User: What is the target, and where does the binder sit on it?

Reply: The target is RuvC from an unclassified Caldilineaceae bacterium, an endodeoxyribonuclease that cuts four-way DNA junctions. The site is an exposed strand edge, flanked by loops and a helix rich in acidic residues.

User: The binder is a 63-residue minibinder.

Target: MSLVLGIDPGIARLGYGLVRERPDRSLGFVDCGVITTPADWDLEERLQEVNSDIGGLLDEHRPEAVAMEQLTFGSNSPTAFAVGCVCGVVMSNAAGRGMKVSLYAPAQVKQQLTGTGRADKQQMQQMVRLTLGLDAVPRPDDAADGLAVALCHLYRQKFRTVVFQQAGNPAR

Starting binder: MIEDLDVDELIERLLERGIINYRSRSGSAAQPWASLSEPRIRADFTPEDEERLAVLERKLRAR

Predicted starting complex, target first:
């Protein structure tokens, strides 16, 4: 049985979802949510808040792995920098607890959930709902995105076993 | 009226303020929005924010 924390990183809003693989290989919803920080706080205060909240979440659930959506680096914007800092906070907290972190590009998440790297938001959200056996699309969108990343990780592990040695390790 | 907003709209407006977190700790997949457990209240919390949170809590409990 595996428990995975999925992260949709952001400084103002960080989405997360927890998904487990049961002994019968079915995937189950555990938890989801959104961590926020006010836009008018200094960056270091916002990062301290994210650090505290992520640490608490990891301590509460003790997932075996953390899956996080990979940033697209190529922007010099202040937002890209701040989100990169958030990713560092997440990775540092996981490493301090002996948890592996896997990074997934946005297209990988879409491909794993829907069979296409070009799925729109509604298609992704419906696949999250259906895969987890939920009565409604999880909300807010940030939380659903966190769940999607966790699902991507669990699907990737199943198929990776067949071809892992040829392609090398997934993201570290 | 704040009382007329649905649960999803109340959650979104509170999250846009950046002054509370949101989480669903339902032990059932059918109840991902069962509670706003452990919201973090910040010093710039306004009376409107308080009303939104109170209305949201009432609507979640009625489900």
């Amino acid at each position: 049985m595996s428990l995975v924390l999925g992260i949709d990183p952001g400084i103002a809003r960080l989405g997360y979802g927890l998904v487990r693989e049961r002994p019968d290989r079915s995937l189950g919803f555990v938890d989801c949510g959104v961590i926020t920080t006010p836009a008018d706080w200094d960056l270091e205060e916002r990062l301290q808040e994210v650090n505290s909240d992520i640490g608490g979440l990891l301590d509460e659930h003790r997932p075996e792995a953390v899956a996080m959506e990979q940033l697209t680096f190529g922007s010099n914007s202040p937002t890209a920098f701040a989100v990169g800092c958030v990713c560092g906070v997440v990775m540092s907290n996981a490493a301090g607890r002996g948890m592996k972190v896997s990074l997934y590009a946005p297209a990988q998440v879409k491909q794993q959930l829907t069979g296409t790297g070009r799925a729109d938001k509604q298609q992704m959200q419906q696949m999250v709902r259906l895969t987890l056996g939920l009565d409604a699309v999880p909300r807010p969108d940030d939380a659903a995105d966190g769940l999607a990343v966790a699902l991507c990780h669990l699907y990737r592990q199943k198929f990776r076993t067949v071809v892992f040695q040829q392609a090398g390790n997934p993201a570290r | 009226m704040i009382e007329d907003l649905d649960v999803d709209e109340l959650i979104e407006r509170l999250l846009e303020r950046g002054i509370i977190n949101y989480r669903s700790r339902s032990g059932s997949a059918a109840q991902p929005w069962a509670s706003l457990s452990e919201p973090r209240i910040r010093a710039d919390f306004t009376p409107e924010d308080e009303e939104r949170l109170a209305v949201l809590e009432r609507k979640l409990r009625a489900r």

How are candidates judged?

Reply: Both the structures and the effects of mutations come from computational prediction, with nothing measured. Each candidate is made from and compared with the reference, meaning the best design so far.

User: Would Glu12Ser with Ile20Met hurt the binder's grip on the target?

Reply: Yes, it is predicted to weaken binding greatly. In the reference, Glu12 on the binder's first helix forms a salt bridge with target Arg13, and loop residue Ile20 hydrogen-bonds through its backbone to target Thr36. The candidate has no reliable placement. Methionine could keep a backbone bond, whereas serine cannot keep a salt bridge, but neither mutation is tested alone.

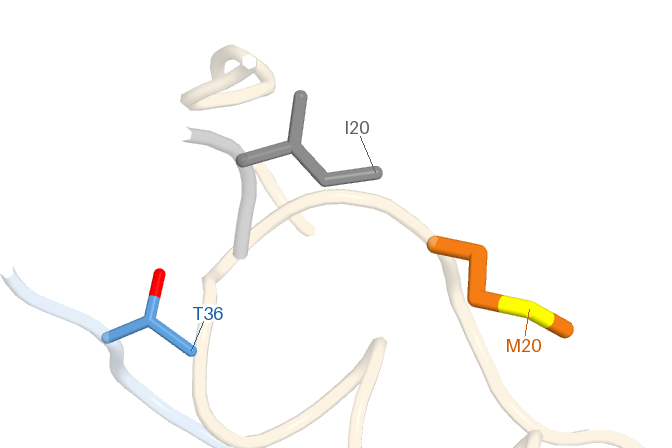
Ile20Met overlaid on the reference pose, with the old side chain gray, the new one orange and target Thr36 blue. In every panel, a dashed line is a polar contact in that particular model; the discussion ignores those that don't recur across predictions.

User: Is Gly18Trp with Trp33Glu an upgrade or a downgrade?

Reply: A large predicted downgrade. Binder Gly18 lies in a loop that grazes target Thr36, Thr37 and Pro38, while Trp33, on the second strand, rests against target Pro138 and Arg139. No dependable complex emerges. A bulky ring may not fit where glycine sits, though the effects cannot be separated here.

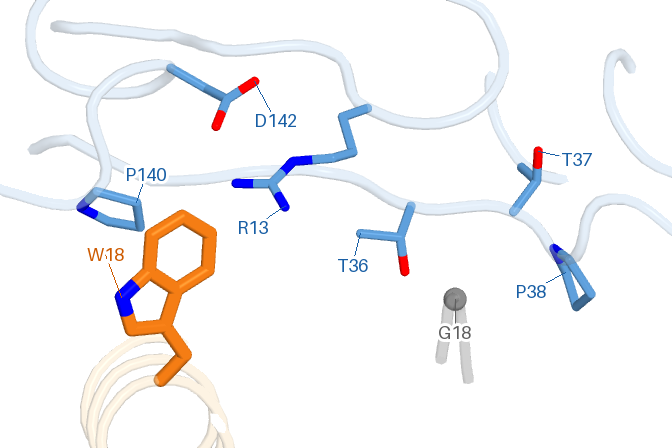
Gly18Trp overlaid on the reference pose, near target Thr36, Thr37 and Pro38.

User: Is Leu15Thr with Glu16Gln neutral as far as binding goes?

Reply: No, it is predicted to be very detrimental. On the first helix, Leu15 nestles among target Arg13, Val34, Thr36 and Pro140, while Glu16 only brushes Arg13. The candidate's position is uncertain, but smaller, more polar threonine would plausibly fill leucine's niche poorly.

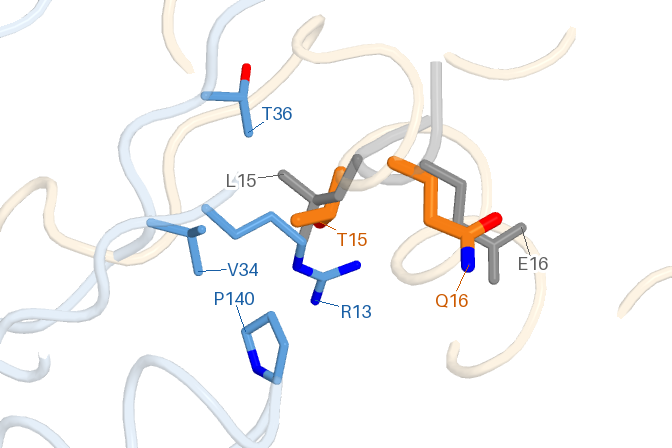
Leu15Thr and Glu16Gln overlaid on the reference pose, with target Arg13, Val34, Thr36 and Pro140.

User: Would Asn21Met with Arg42Met loosen the binder's hold?

Reply: Yes, predicted binding falls sharply. Asn21, on the first strand, touches target Ile35 and hydrogen-bonds to Thr36 and Asp53. Arg42, on the second helix, lies against target Pro38 and Trp41. The new contacts are unresolved, but methionine cannot reproduce the hydrogen bonds of asparagine's amide, which may contribute.

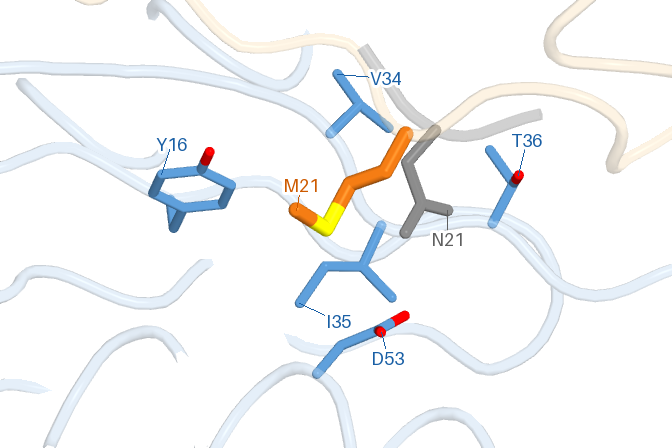
Asn21Met with target Ile35, Thr36 and Asp53.

User: For binding, is Glu12Pro with Arg42Lys a step up or down?

Reply: A long step down in the prediction, with no convincing docked arrangement. Proline gives up the salt bridge to target Arg13 and may distort the first helix. Lysine keeps the positive charge but lacks arginine's flat end group, which may suit target Trp41.

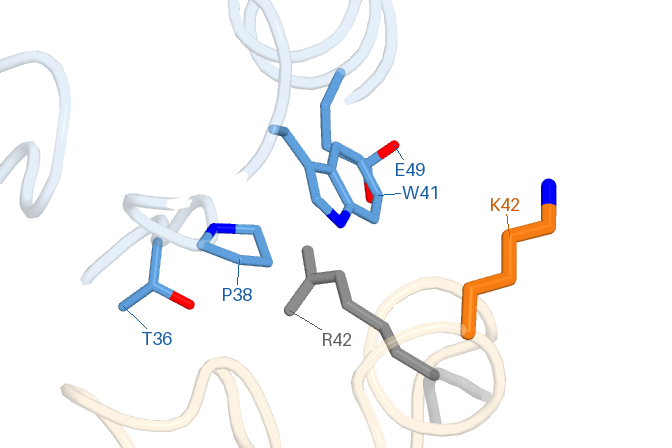
Arg42Lys overlaid on the reference pose, near target Pro38 and Trp41.

User: Is Ser24Met with Asp44Tyr a neutral change?

Reply: No, it is predicted to be beneficial, and this candidate becomes the reference. On the first strand, Met24 keeps serine's backbone hydrogen bond with target Cys32 and adds packing against Phe29, Cys32 and Pro138. On the second helix, Asp44 sits near the like-charged target Asp40, whereas Tyr44 leans on target Trp41.

Elsewhere, binder Ser26 gains contact with target Phe29 and Val30, including a backbone bond to Val30, and binder Arg40 stops packing against target Glu49. Better nonpolar coverage and less repulsion could both help.

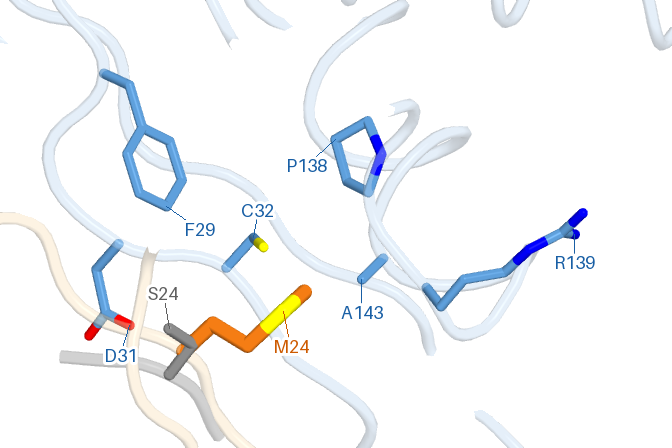
Ser24Met with target Phe29, Cys32 and Pro138.

User: Would Tyr22Ala with Tyr44Phe hurt the grip?

Reply: Yes, binding is expected to weaken severely. Tyr22, on the first strand, pairs its backbone with target Val34 and covers Pro140. The candidate cannot be placed with confidence. Alanine removes that ring, while phenylalanine at 44 removes only a hydroxyl, so the former is the likelier cause, though unproven.

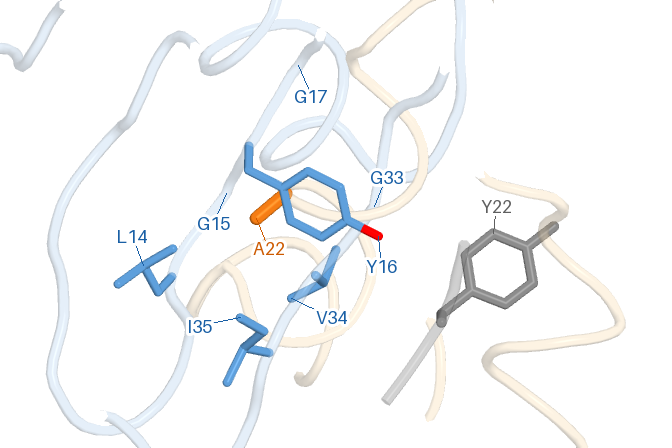
Tyr22Ala overlaid on the reference pose, with target Tyr16, Gly33, Val34 and Ile35.

User: Are Gly18Gln, Tyr22Phe, Pro32Phe and Arg40Lys together an upgrade or a downgrade?

Reply: A steep computed downgrade. In the reference, binder Gly18 skims the target near Thr37, Tyr22 meets target Val34 and Pro140, Pro32 has no steady partner, and Arg40 forms a salt bridge with target Glu49. Replacing glycine and proline could alter the binder's backbone, but without a trustworthy complex the cause stays open.

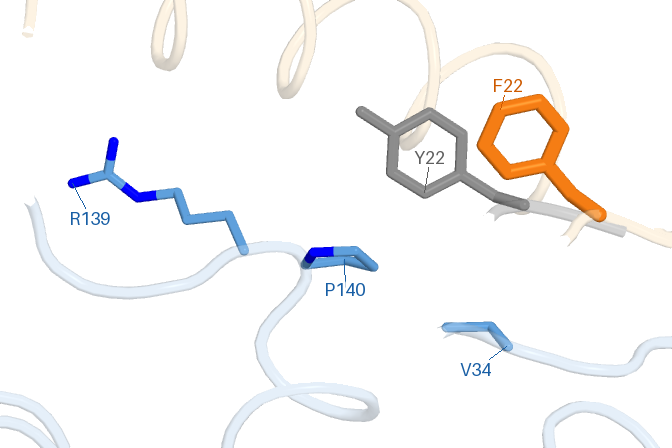
Tyr22Phe with target Val34, Arg139 and Pro140.

User: Is Ile11Arg with Tyr44Glu neutral for binding?

Reply: No, the predicted harm is large, and no clear binding mode remains. Ile11, on the first helix, hardly reaches target Pro140. Glutamate at 44 removes the ring lying on target Trp41 and returns a negative charge to the neighbourhood of Asp40, which may explain part of the loss.

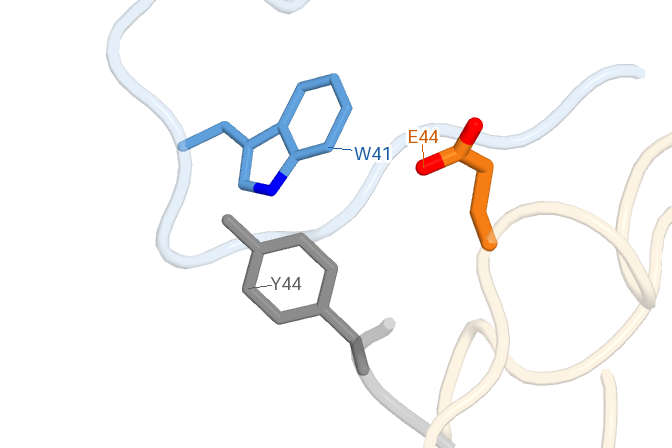
Tyr44Glu overlaid on the reference pose, beside target Trp41.

User: Would Ile20Gln with Asn21Ile weaken the interaction?

Reply: Yes, markedly so in the prediction, which leaves the binder's position unsettled. Both original residues hydrogen-bond to target Thr36, and Asn21 also bonds to target Asp53. Isoleucine, like methionine earlier, offers no amide at 21, so a poor polar match is one reasonable inference.

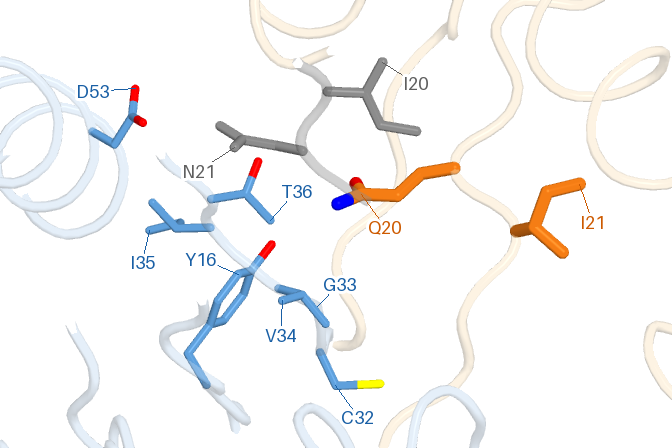
Asn21Ile and Ile20Gln overlaid on the reference pose, with target Ile35, Thr36 and Asp53.

User: Is Arg17Met with Tyr22Trp an upgrade or a downgrade?

Reply: A major downgrade, as modelled. Binder residue 17 only grazes target Pro38 before and after, and Trp22 keeps tyrosine's contacts with target Val34 and Pro140. Binder Gly18 gains a backbone bond to target Thr36, and binder Trp33 gains packing against target Tyr16 and Asp53, while binder Ile41 leaves target Trp41. These contacts do not readily explain so large a drop.

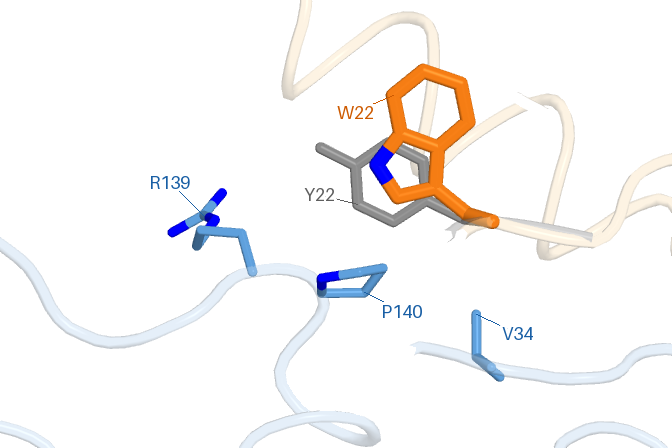
Tyr22Trp with target Val34, Arg139 and Pro140.

User: Is Asn21His with Tyr22Trp a neutral change?

Reply: No, it is computed to be strongly detrimental. Both mutations enlarge side chains where the binder runs along target Val34, Ile35 and Thr36. Crowding is possible, though the complex is too uncertain to show it. Trp22 now appears in two much poorer candidates, each time with another mutation.

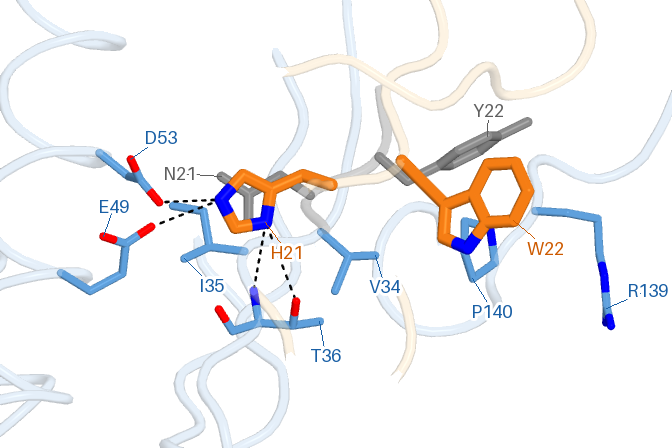
Asn21His and Tyr22Trp with target Val34, Thr36, Asp53 and Pro140.

User: Would Arg17Leu with Arg23Val hurt the binder's hold?

Reply: Yes, predicted binding is far weaker. Arg17 is marginal to the interface, but Arg23, on the first strand, forms salt bridges with target Asp31 and Glu60 and a hydrogen bond with His61. No credible placement emerges, perhaps because short, uncharged valine cannot serve that acidic patch.

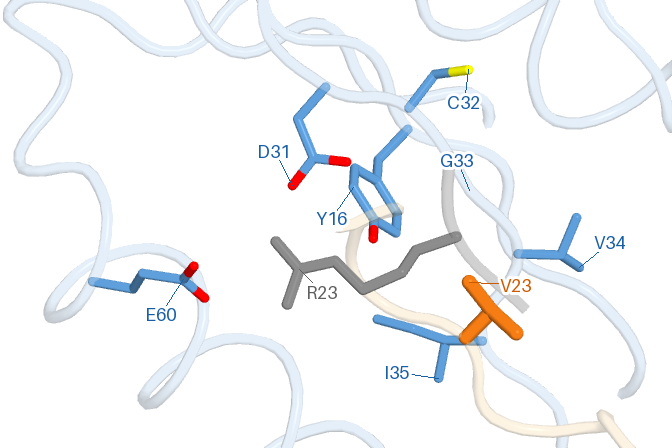
Arg23Val overlaid on the reference pose, with target Asp31, Cys32 and Glu60.

User: Do Asp6Ser, Gln31Ser, Ser35Arg and Ile41Met make an upgrade or a downgrade?

Reply: A predicted upgrade, and all four carry forward into the new reference. Binder positions 6 and 31 have no lasting target contact before or after. Loop residue Ser35 has none either, but Arg35 forms salt bridges with target Glu49 and Asp53 and hydrogen-bonds to the backbone of Thr36. Met41 sits against target Pro38 and Trp41 as isoleucine does, and binder Arg40 gives up its bridge to Glu49.

A long, positive side chain reaching the acidic helix is the most evident explanation, although no candidate isolates it.

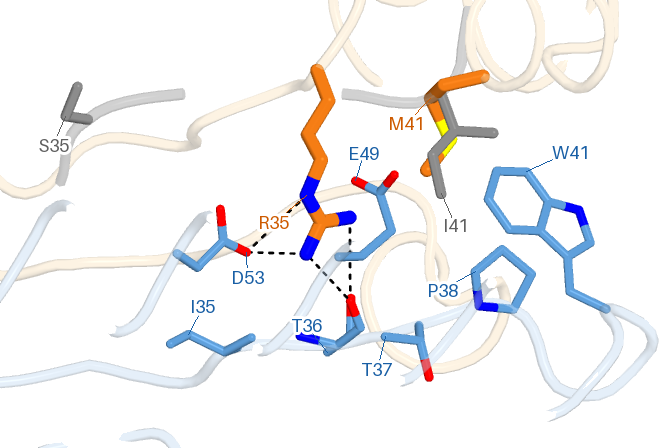
Ser35Arg and Ile41Met, with the old binder overlaid on the new pose, near target Thr36, Pro38, Trp41, Glu49 and Asp53.

User: Is the combination of Arg17Tyr, Arg25Leu, Glu38Asp and Arg40Lys neutral?

Reply: No, it is expected to be highly detrimental. In the reference, binder Arg25 touches target Asp31 and pairs with Glu60, while binder Arg40 now lies on target Trp41 and pairs with Glu45. Binder Arg17 is peripheral, and binder Glu38 sits near target Glu49. The candidate's contacts are unresolved, but losing charge at 25 or reach at 40 could matter.

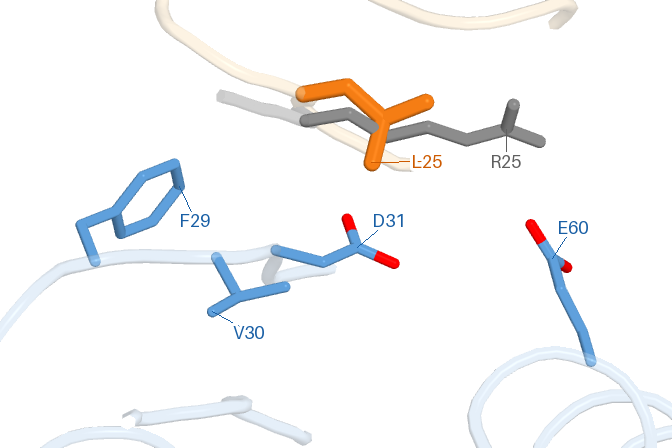
Arg25Leu with target Phe29, Val30, Asp31 and Glu60.

User: Would Leu5Ile with Trp33Glu hurt the grip?

Reply: No, it is predicted to improve it, and this candidate becomes the reference. Loop position 5 has no steady target contact either way. Binder Trp33 by now rests against target Asp53, whereas Glu33 has no consistent partner, and binder Arg23 gains packing against target Asp31. These small shifts do not clearly explain the gain.

Trp33Glu is also part of the much poorer candidate containing Gly18Trp. That casts suspicion on Gly18Trp, although the surrounding sequence differs too.

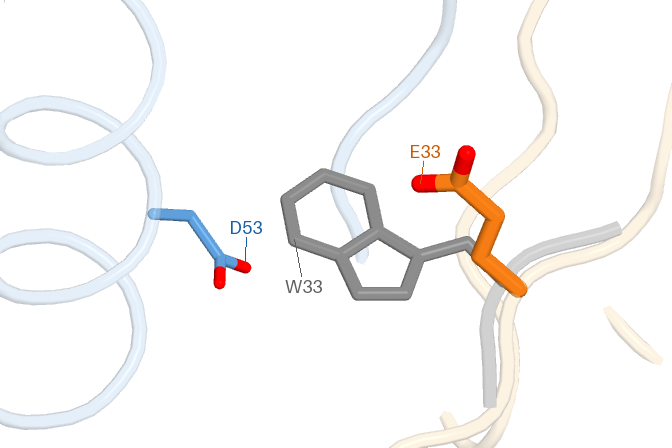
Trp33Glu with target Asp53.

User: Is Glu12Phe with Glu38Lys a step up or down?

Reply: Far down, by prediction, with no secure position on the target. Lysine at loop position 38 might be expected to ease repulsion from target Glu49, but phenylalanine at 12 removes the salt bridge to target Arg13. That loss could mask any benefit from lysine.

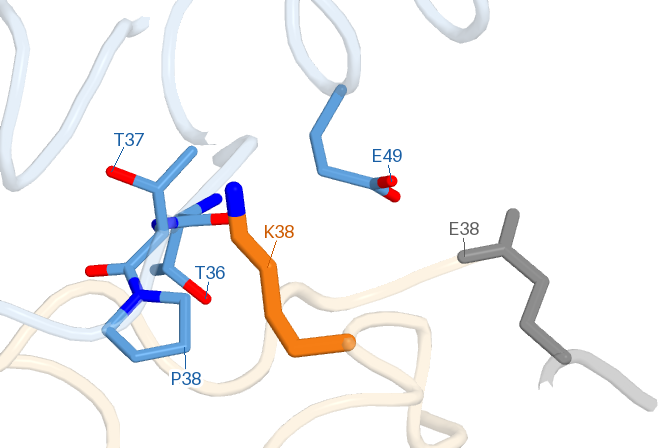
Glu38Lys overlaid on the reference pose, near target Thr36, Thr37, Pro38 and Glu49.

User: Is Tyr22Val with Tyr44Ser neutral as far as binding goes?

Reply: No, modelled binding suffers badly. Val22 keeps the backbone bond to target Val34 and still touches Pro140. Tyr44 in this reference covers target Pro38, Asp40 and Trp41 and hydrogen-bonds to Asp40, whereas Ser44 scarcely reaches Asp40.

Binder Ser26 also loses its packing against target Phe29 and Val30, and binder Arg35 loses its bond to target Thr36, while binder Gly18 gains one there. The missing ring at 44 is the clearest local loss, but valine may contribute.

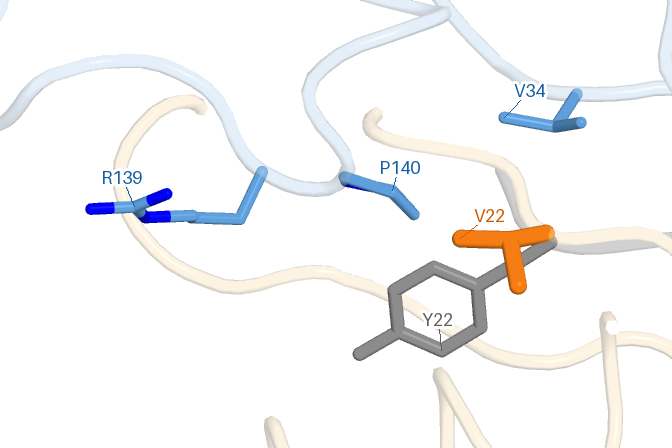
Tyr22Val with target Val34, Arg139 and Pro140.

User: Would Glu12Val with Arg23Tyr loosen the binder's hold?

Reply: Yes, it is predicted to weaken binding drastically, and no reliable complex results. Valine cannot form glutamate's salt bridge with target Arg13, nor tyrosine arginine's bridges with target Asp31 and Glu60. Losing charge pairing in separate parts of the site is a plausible cause.

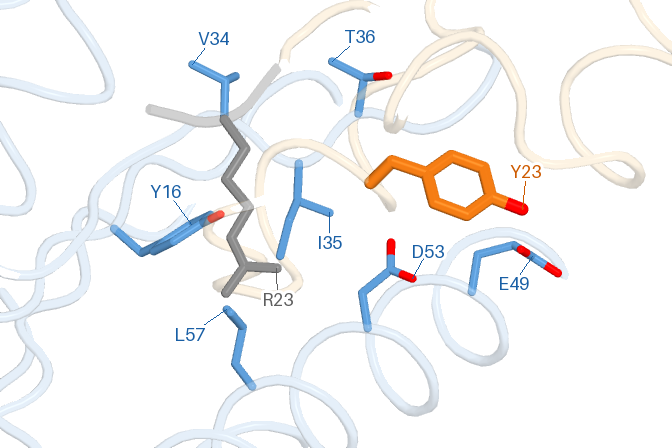
Arg23Tyr overlaid on the reference pose, with target Tyr16, Ile35, Asp53 and Leu57.

User: Which design is best overall?

Reply: The reference carrying Leu5Ile, Asp6Ser, Ser24Met, Gln31Ser, Trp33Glu, Ser35Arg, Ile41Met and Asp44Tyr. Its predicted binding is far better than the starting binder's, and its interface is modelled with confidence.

Final binder: MIEDISVDELIERLLERGIINYRMRSGSAASPEARLSEPRMRAYFTPEDEERLAVLERKLRAR

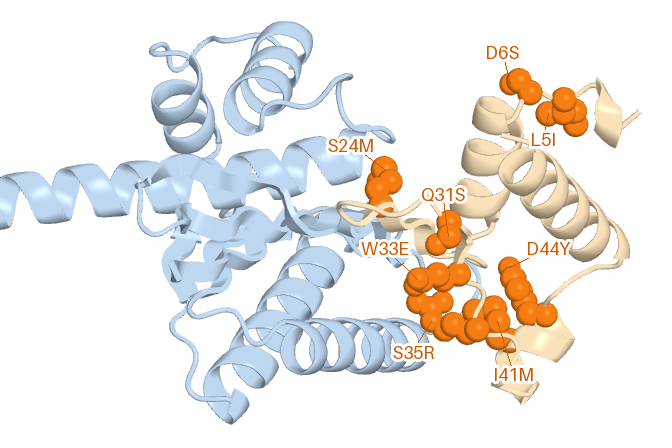
The whole final complex, with the target pale blue, the binder pale orange and side chains that differ from the start as orange spheres.

User: What does this target want from a binder?

Reply: The predictions favor a binder segment, residues 20 to 26, whose backbone hydrogen-bonds along target Val30, Cys32, Val34 and Thr36. Within it, they favor a small amide at 21 for target Thr36 and Asp53, tyrosine at 22 over Pro140, and methionine at 24 against Cys32.

Around it, they favor complementary charges: binder Glu12 for target Arg13, Arg23 for target Asp31 and Glu60, Arg35 for target Glu49 and Asp53, and Arg40 for target Glu45. Nonpolar packing comes from binder Leu15 near target Val34 and Pro140, and from binder Met41 and Tyr44 over target Pro38 and Trp41.

Candidates fare poorly in prediction when they remove the charges at 12 or 23, replace Gly18, Asn21 or Tyr22, shrink Leu15, or put a small or acidic residue at 44. Because every candidate combines mutations, each of these single-position preferences remains an inference.